# Tuning a nanobody against a bacterial imine deaminase

The target is a bacterial reactive intermediate/imine deaminase: MSKQVIFSDKVATPQVPLSRAVKVGNLIFVSGSTPYDVNHRVAKGDFRAQMVQSMESLKAILEVAGSSLDKVVKVNVILTDISNFQTMNEIYRTYFKEGNYPARTTIEAKLAGKDFLLEIECVAEA

The starting binder is a nanobody (VHH): QVQLQESGGGLVQAGGSLRLSCAAAGRTSSLQGMGWFRQAPGKEREFVGTMLLKINYAYYADSVKGRFIISRDNAKNTVYLQMNSLKPEDTAVYYCAAVERIGLLPKDYDYWGQGTQVTVSS

Modelled complex:
């Protein structure tokens, strides 16, 4: 099976050497969705706005790849401050069907962008 | 099945205010978001803002942030759009929309109202 790189103008264009998503066989691997909008703007200091933007970017790239949030099987969430864990969960649950959540890991770590409060990546079925 | 009914549109001077209402009826317990879109003549329908109903949090498009406020009356299944500091470019048909899973694009929304005209004169 050959890999297919996924492009979309509906998410921020990568400014570093990565693909937003890669499809191999029946799986789609999505790079960490940062809180950038398509114009590379970030809602500085606003965790809720950044969370919504990151989830919308994740959804957009999955849809371009022929998939959807319903087909996500694994999620990794990276928070710069773990005190946002409950707020992250409150918004996160609104994007999925109750009783059908993907597997998930959440960690606290510093991120590559100074204004990023979170980053979220996933693996989905095609 | 959910039915949405907007009200409150009209003509207002630039710098003025207007409040829109959207009442939801039917099977509303499954809704996760209720919000507002708008469509100016010859343009595509665009996102204005949405209320994440389960957490009572409103998310706005950049063009209206700080000027528009979404609120809700949970007992009446109603959301409101308070539009302040209105500009001529806010002129559009405003649509209420509702969704069972949050989204910011028109295609994400399952239920739509009929729309109400807002005209901002300069």
């Amino acid at each position: 099976m050959s890999k297919q790189v996924i492009f979309s103008d509906k998410v921020a264009t990568p400014q570093v050497p990565l693909s937003r998503a890669v499809k191999v066989g029946n799986l789609i691997f999505v790079s960490g969705s940062t809180p950038y909008d398509v114009n590379h703007r970030v809602a500085k200091g606003d965790f809720r706005a950044q969370m919504v933007q990151s989830m919308e970017s994740l959804k957009a790239i999955l849809e371009v790849a022929g998939s959807s949030l319903d087909k996500v099987v694994k999620v990794n969430v990276i928070l710069t401050d773990i005190s946002n864990f409950q707020t992250m969960n409150e918004i996160y649950r609104t994007y999925f069907k109750e009783g059908n959540y993907p597997a998930r890991t959440t960690i606290e770590a510093k991120l590559a962008g100074k204004d990023f409060l979170l980053e979220i990546e996933c693996v989905a079925e095609a | 099945q959910v039915q949405l009914q907007e009200s409150g549109g009209g003509l207002v001077q630039a710098g003025g205010s207007l409040r829109l209402s959207c009442a939801a009826a039917g099977r509303t317990s499954s809704l996760q978001g209720m919000g507002w879109f708008r469509q100016a003549p010859g343009k595509e329908r665009e996102f204005v803002g949405t209320m994440l109903l389960k957490i009572n949090y409103a998310y706005y498009a950049d063009s209206v942030k700080g000027r528009f406020i979404i609120s809700r009356d949970n007992a009446k299944n109603t959301v409101y759009l308070q539009m302040n500091s209105l500009k001529p470019e806010d002129t559009a048909v405003y649509y209420c929309a509702a969704v069972e899973r949050i989204g910011l694009l028109p295609k994400d929304y399952d239920y739509w109202g009929q729309g109400t005209q807002v005209t901002v004169s300069s």

Residues are numbered sequentially along each chain, not by an antibody scheme.

The site is mostly helical. Target residues A49, V52, I91, T94 and Y95 offer surface for packing, while R48, E56, K59, E63, D70 and E90 supply charges. Loops contribute D37, R41, D46, F96 and K97. The nanobody approaches mainly with CDR2 and CDR3.

All structures and outcomes here are computed, and none has been confirmed by experiment. Each mutant makes one change to the template, the best design so far, and is compared with it.

## 1. Y57V

Q: Binder Y57, in CDR2, lies against target R48 and hydrogen-bonds to the backbone of A49. Is Y57V likely to gain or lose affinity?

A: It is likely to lose affinity, and the mutant has no reliable pose. Valine is short and has no polar group, so it probably cannot replace either contact.

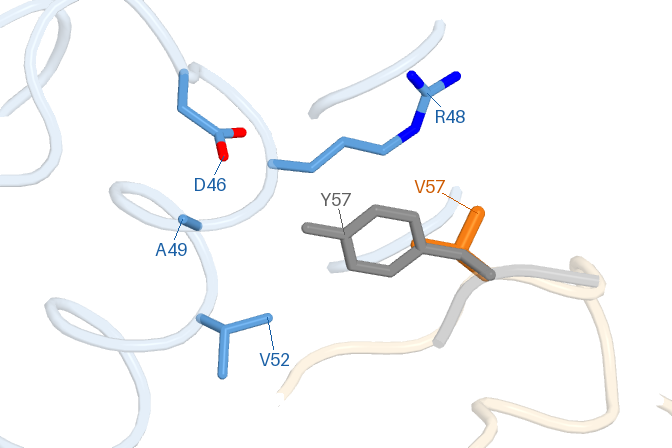
Y57V near target D46, R48, A49 and V52, with the old side chain gray, the new one orange and target residues blue. Only one of the repeated predictions is pictured each time, with dashes for its possible hydrogen bonds; only those that persist from model to model count as bonds in the text.

## 2. R101E

Q: Binder R101, in CDR3, forms a salt bridge with target D70 and rests on F96. How does R101E compare with the template?

A: It is predicted to underperform, with no dependable binding geometry. Reversing the charge would put one carboxylate beside another at D70, and the two probably repel.

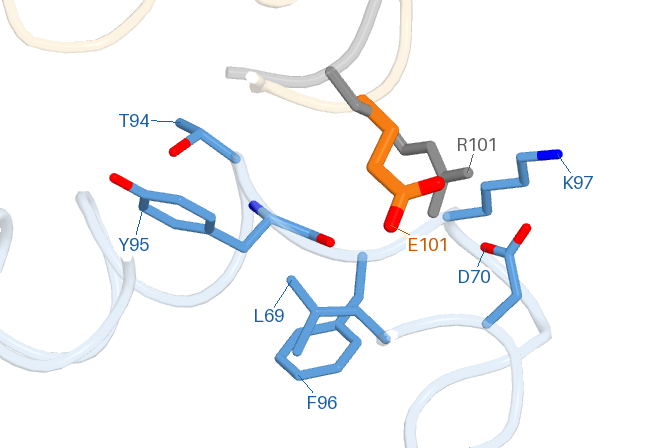
R101E near target D70, Y95, F96 and K97.

## 3. L104N

Q: Binder L104, in CDR3, sits against target V52 and E56. What binding outcome is expected for L104N?

A: Binding is likely impaired, and the complex cannot be placed with confidence. Asparagine is close to leucine in size, but its polar amide is probably a poor partner for the methyl groups of V52.

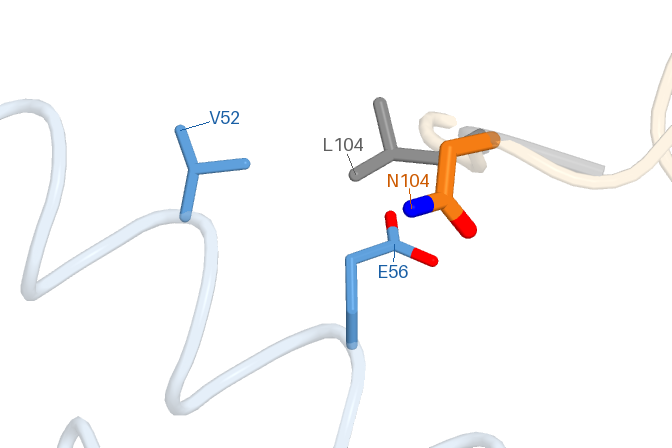
L104N overlaid on the template's pose, near target V52 and E56.

## 4. Y57M

Q: Y57M puts a flexible, nonpolar chain in place of the binder tyrosine that meets target R48 and A49. Should affinity rise or fall?

A: It is predicted to fall, and the pose is uncertain. Methionine is longer than valine, but it too lacks a flat ring and a hydroxyl, suggesting that hydrophobicity alone is not enough here.

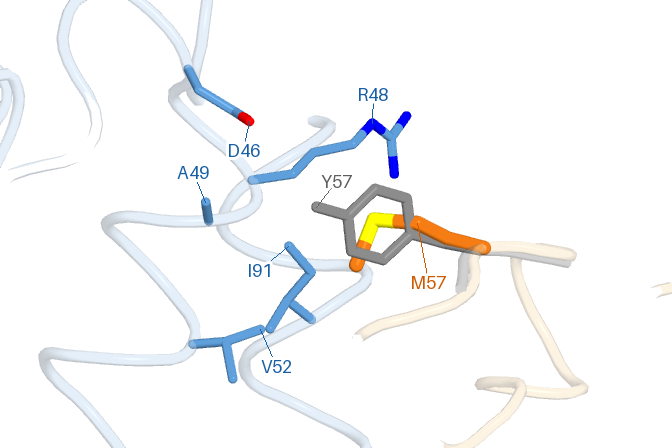
Y57M near target R48, A49, V52 and I91.

## 5. L52Q

Q: Binder L52, in CDR2, makes a nonpolar contact with target I91. How does L52Q measure up against the template?

A: It probably does worse, and no convincing pose emerges. An amide pressed against isoleucine would give up water without gaining a hydrogen bond from that side chain, which may explain the loss.

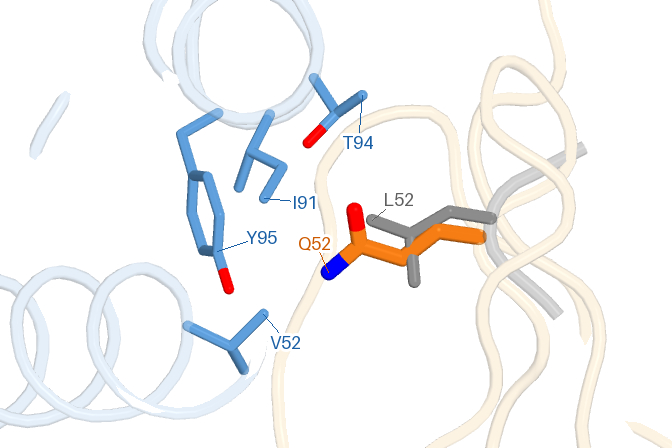
L52Q near target V52, I91, T94 and Y95.

## 6. I55Q

Q: Binder I55, also in CDR2, leans on target E90 and I91. What is expected of I55Q?

A: Modelled binding is impaired, again without a trustworthy pose. Glutamine could in principle hydrogen-bond to E90, but the branched hydrocarbon covering I91 seems to be worth more.

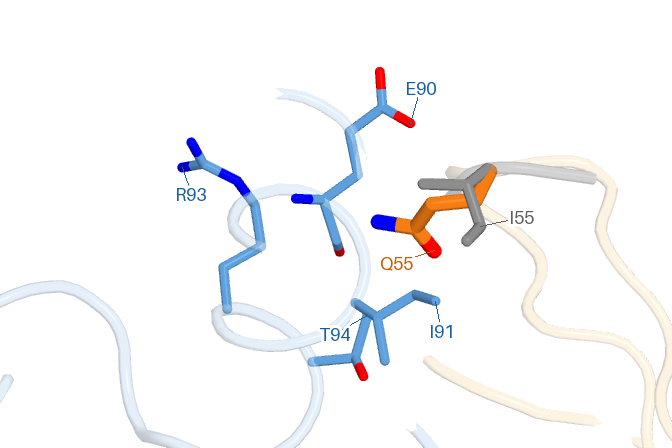
I55Q overlaid on the template's pose, near target E90, I91, R93 and T94.

## 7. R101Q

Q: R101Q removes the charge from the binder arginine that pairs with target D70 and touches F96. Is affinity likely to go up or down?

A: It is likely to go up, and this mutant becomes the template. Q101 hydrogen-bonds to D70 and to the backbone of Y95, and it rests against K97. Binder Q32 also gains contact with target T94. A neutral amide may suit a spot with both acidic D70 and basic K97 nearby, where either charge would meet its like.

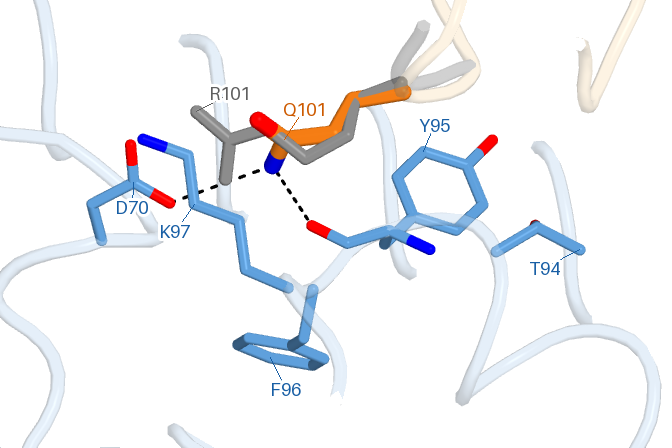
R101Q near target D70, T94, Y95, F96 and K97.

## 8. L52R

Q: L52R puts a long, charged side chain where the binder's leucine meets target I91. How does it fare against the new template?

A: It is predicted to fare far worse, and its placement is unreliable. Burying a charge against nonpolar surface is costly. Together with L52Q, this suggests that the position needs a hydrophobic residue.

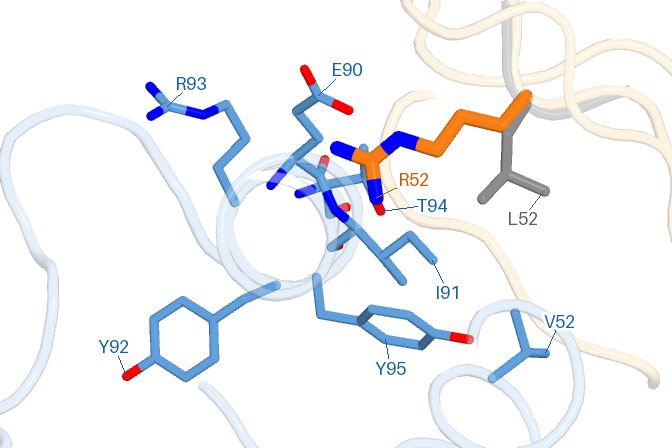
L52R overlaid on the template's pose, near target V52, E90, I91, T94 and Y95.

## 9. Y59W

Q: Binder Y59, in CDR2, covers target A49 and V52. What is the expected effect of Y59W on binding?

A: Binding is likely to be greatly impaired, and no clear pose is found. Tryptophan is still aromatic, but its larger double ring may not fit against this stretch of helix.

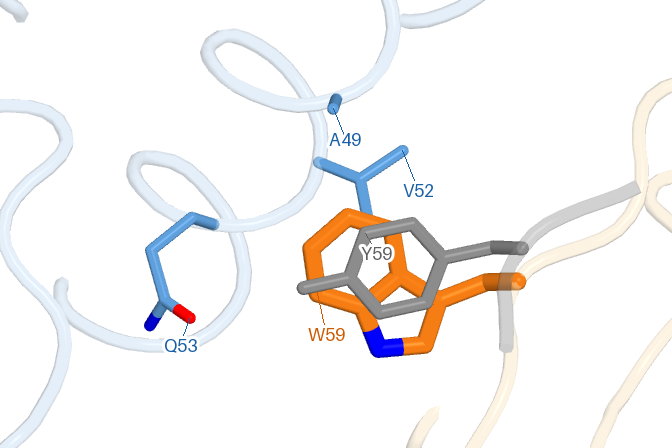
Y59W near target A49, V52 and Q53.

## 10. L105R

Q: Binder L105, in CDR3, has no consistent contact with the target. Is L105R likely to gain or lose affinity?

A: It is likely to gain affinity, and the change joins R101Q in the template. R105 forms a salt bridge with target E63, and binder L104 picks up packing against V52, a contact also seen in the starting design. The new ion pair apparently outweighs sitting close to the positive charge of target K59.

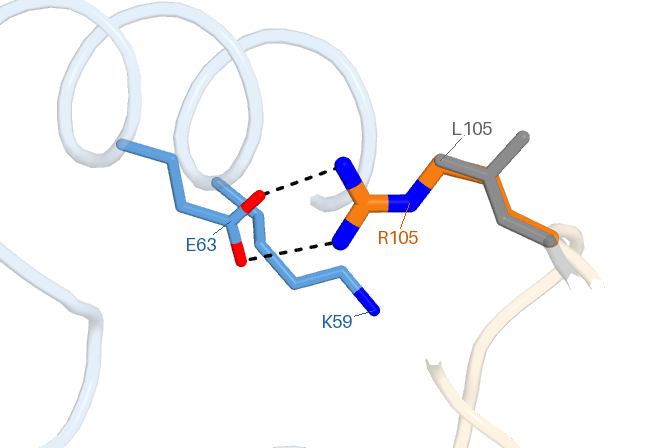
L105R near target K59 and E63.

## 11. I102F

Q: Binder I102, in CDR3, lies against target T94 and Y95, while its backbone hydrogen-bonds to K59 and to the backbone of T94. How does I102F compare with the template?

A: It is predicted to outperform it by a wide margin, and the change is carried forward. F102 keeps all those contacts and also reaches V52, while binder L52 gains contact with T94. The larger ring probably fills space between the target's helices without disturbing the backbone bonds.

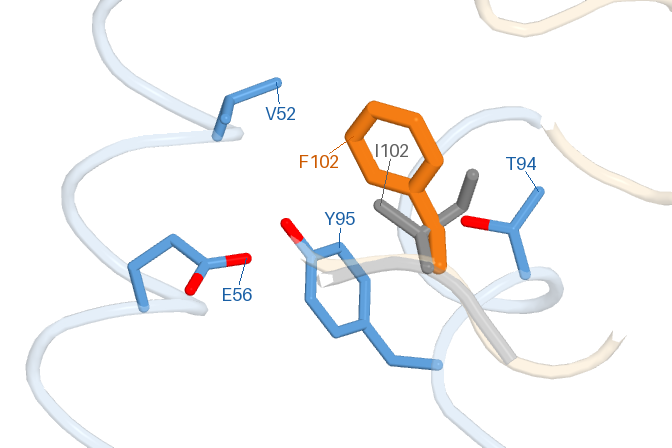
I102F near target V52, E56, T94 and Y95.

## 12. Y57N

Q: Y57N offers a small polar group in place of the binder ring that lies on target R48 and bonds to the A49 backbone. What outcome is expected?

A: Binding is likely impaired. N57 still touches R48, but the hydrogen bond to A49 is gone, probably because asparagine is too short. Like valine and methionine, it seems unable to combine tyrosine's reach with its hydrogen bonding.

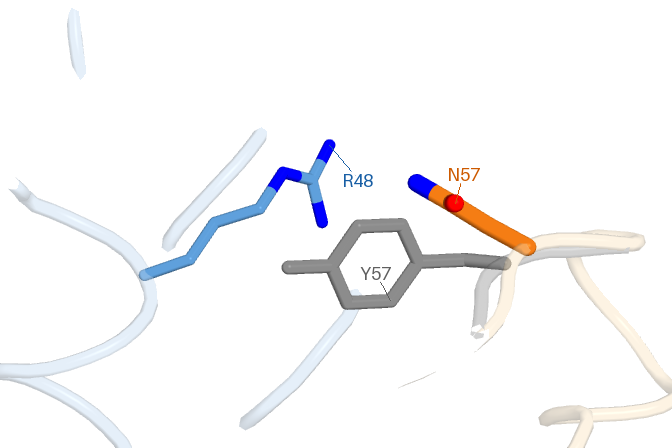
Y57N near target R48, with the template laid onto the mutant's pose.

## 13. Y59D

Q: Y59D swaps the binder ring covering target A49 and V52 for a short acid. Does predicted affinity rise or fall?

A: It falls sharply, leaving no credible pose. Aspartate would remove most of the packing surface and set a charge against two nonpolar residues. Since tryptophan also does badly, both size and chemistry seem to matter here.

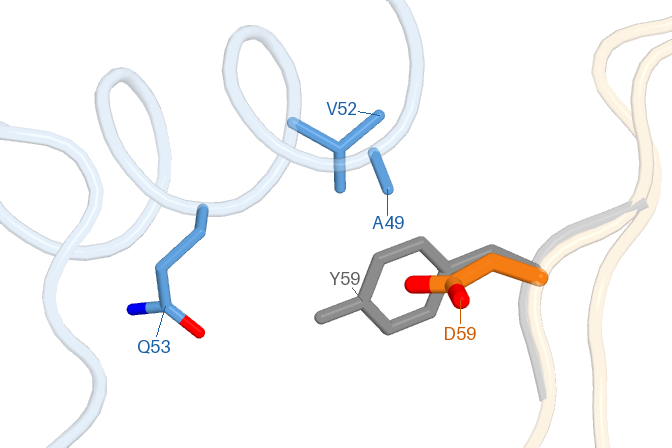
Y59D overlaid on the template's pose, near target A49, V52 and Q53.

## 14. Q101N

Q: In the current template, binder Q101 hydrogen-bonds to target D70 and the Y95 backbone, and touches F96 and K97. How does Q101N, one carbon shorter, compare?

A: It probably underperforms. N101 trades those contacts for a hydrogen bond to the backbone of F96. Neutrality is apparently only part of the requirement, as the amide also needs glutamine's reach.

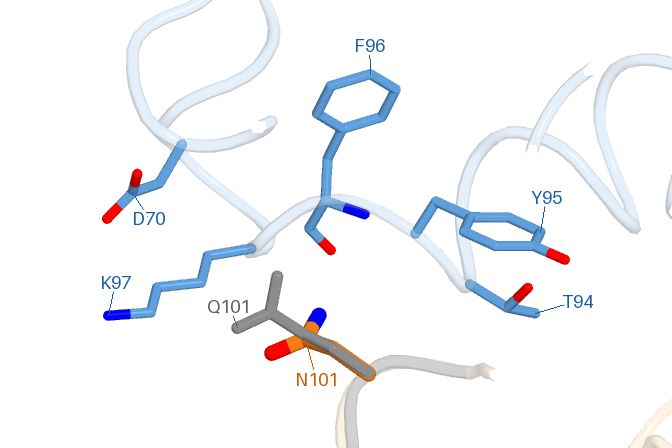
Q101N near target D70, Y95, F96 and K97.

## 15. R105K

Q: Binder R105 pairs with target E63 and sits close to K59. What binding outcome is expected for R105K?

A: Binding is likely comparable, so the template keeps arginine. K105 preserves the salt bridge with E63 and no longer sits so close to K59. A positive charge on a long side chain seems to be what counts.

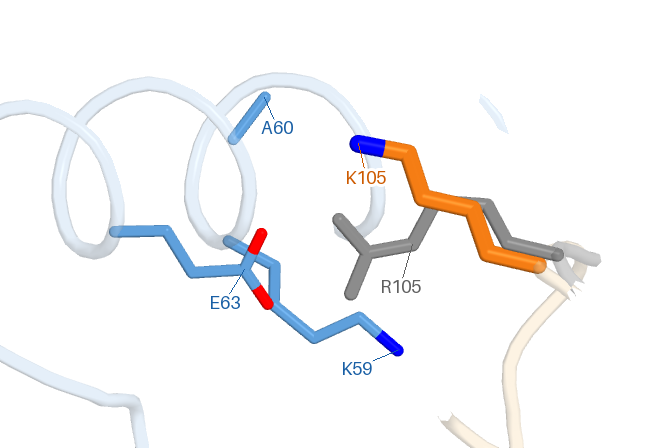
R105K near target K59, A60 and E63.

## 16. F102L

Q: Binder F102 nestles against target V52, T94 and Y95, with backbone hydrogen bonds to K59 and T94. Is F102L likely to gain or lose affinity?

A: It is likely to lose affinity. L102 keeps the backbone bonds and the packing against T94 and Y95, but misses V52, and binder L52 loses its contact with T94. This mirrors the isoleucine pattern and supports the idea that the ring's extra reach matters.

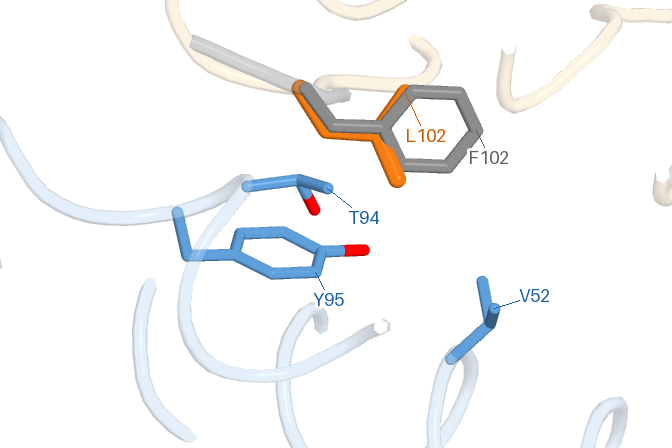
F102L near target V52, T94 and Y95.

## 17. K107N

Q: Binder K107, in CDR3, makes a salt bridge with target E63. How does K107N stand against the template?

A: It probably matches the template, which stays as it is. N107 has no lasting contact with the target. The lost bridge may cost little because binder R105 already pairs with E63.

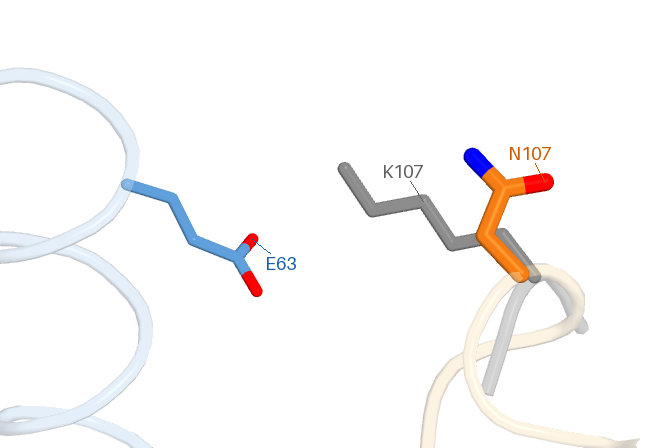
K107N near target E63.

## 18. D108N

Q: Binder D108, in CDR3, forms a salt bridge with target K59 but lies near acidic E56 and E63. What is expected of D108N?

A: Binding is likely impaired, so aspartate stays. N108 makes only a hydrogen bond to K59. Its neutrality removes the like-charge contacts with E56 and E63, and binder R105 is no longer close to K59, but this relief apparently cannot repay the lost salt bridge.

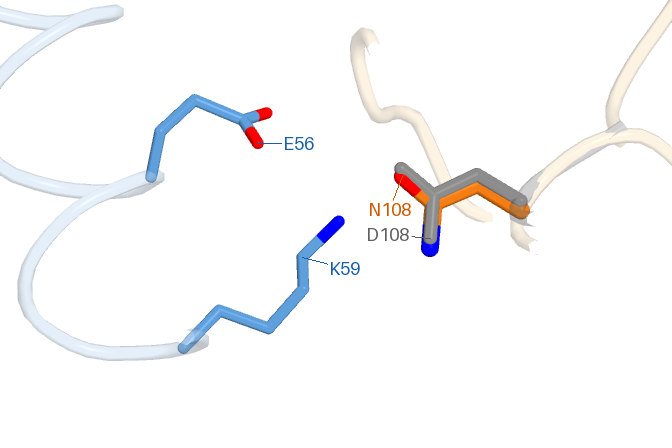
D108N near target E56 and K59.

## The resulting design

The best design carries R101Q, I102F and L105R, all in CDR3. It is predicted to bind far better than the starting nanobody, with a confidently modelled interface.

Its sequence is: QVQLQESGGGLVQAGGSLRLSCAAAGRTSSLQGMGWFRQAPGKEREFVGTMLLKINYAYYADSVKGRFIISRDNAKNTVYLQMNSLKPEDTAVYYCAAVEQFGLRPKDYDYWGQGTQVTVSS

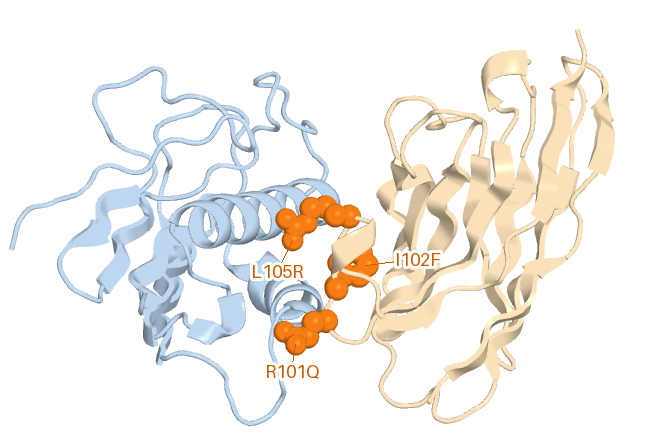
The whole final complex, with the target pale blue, the binder pale orange and the changed side chains shown as orange spheres.

## What this target wants from a binder

The predictions favor a nonpolar center over target A49, V52, I91, T94 and Y95. Phenylalanine at binder position 102 gives the largest predicted gain, reaching V52 where isoleucine and leucine do not. Around it, L52, I55 and L104 do better than the polar replacements tried. Tyrosine is favored at 57, where it both packs and hydrogen-bonds, and at 59, where it appears to fit closely.

Around that center, the predictions favor well-matched polar partners. Binder position 101 does best with glutamine, neutral and long enough to link target D70 and the Y95 backbone. Position 105 takes arginine or lysine to meet target E63, and 108 prefers aspartate to asparagine for K59. With R105 present, the charge at 107 appears dispensable.

The changes to avoid, on these predictions, are polar or charged groups on the nonpolar center, a smaller aliphatic residue at 102, an acid or a shorter amide at 101, and neutralizing 108. The steepest predicted losses come from arginine at 52 and from tryptophan or aspartate at 59.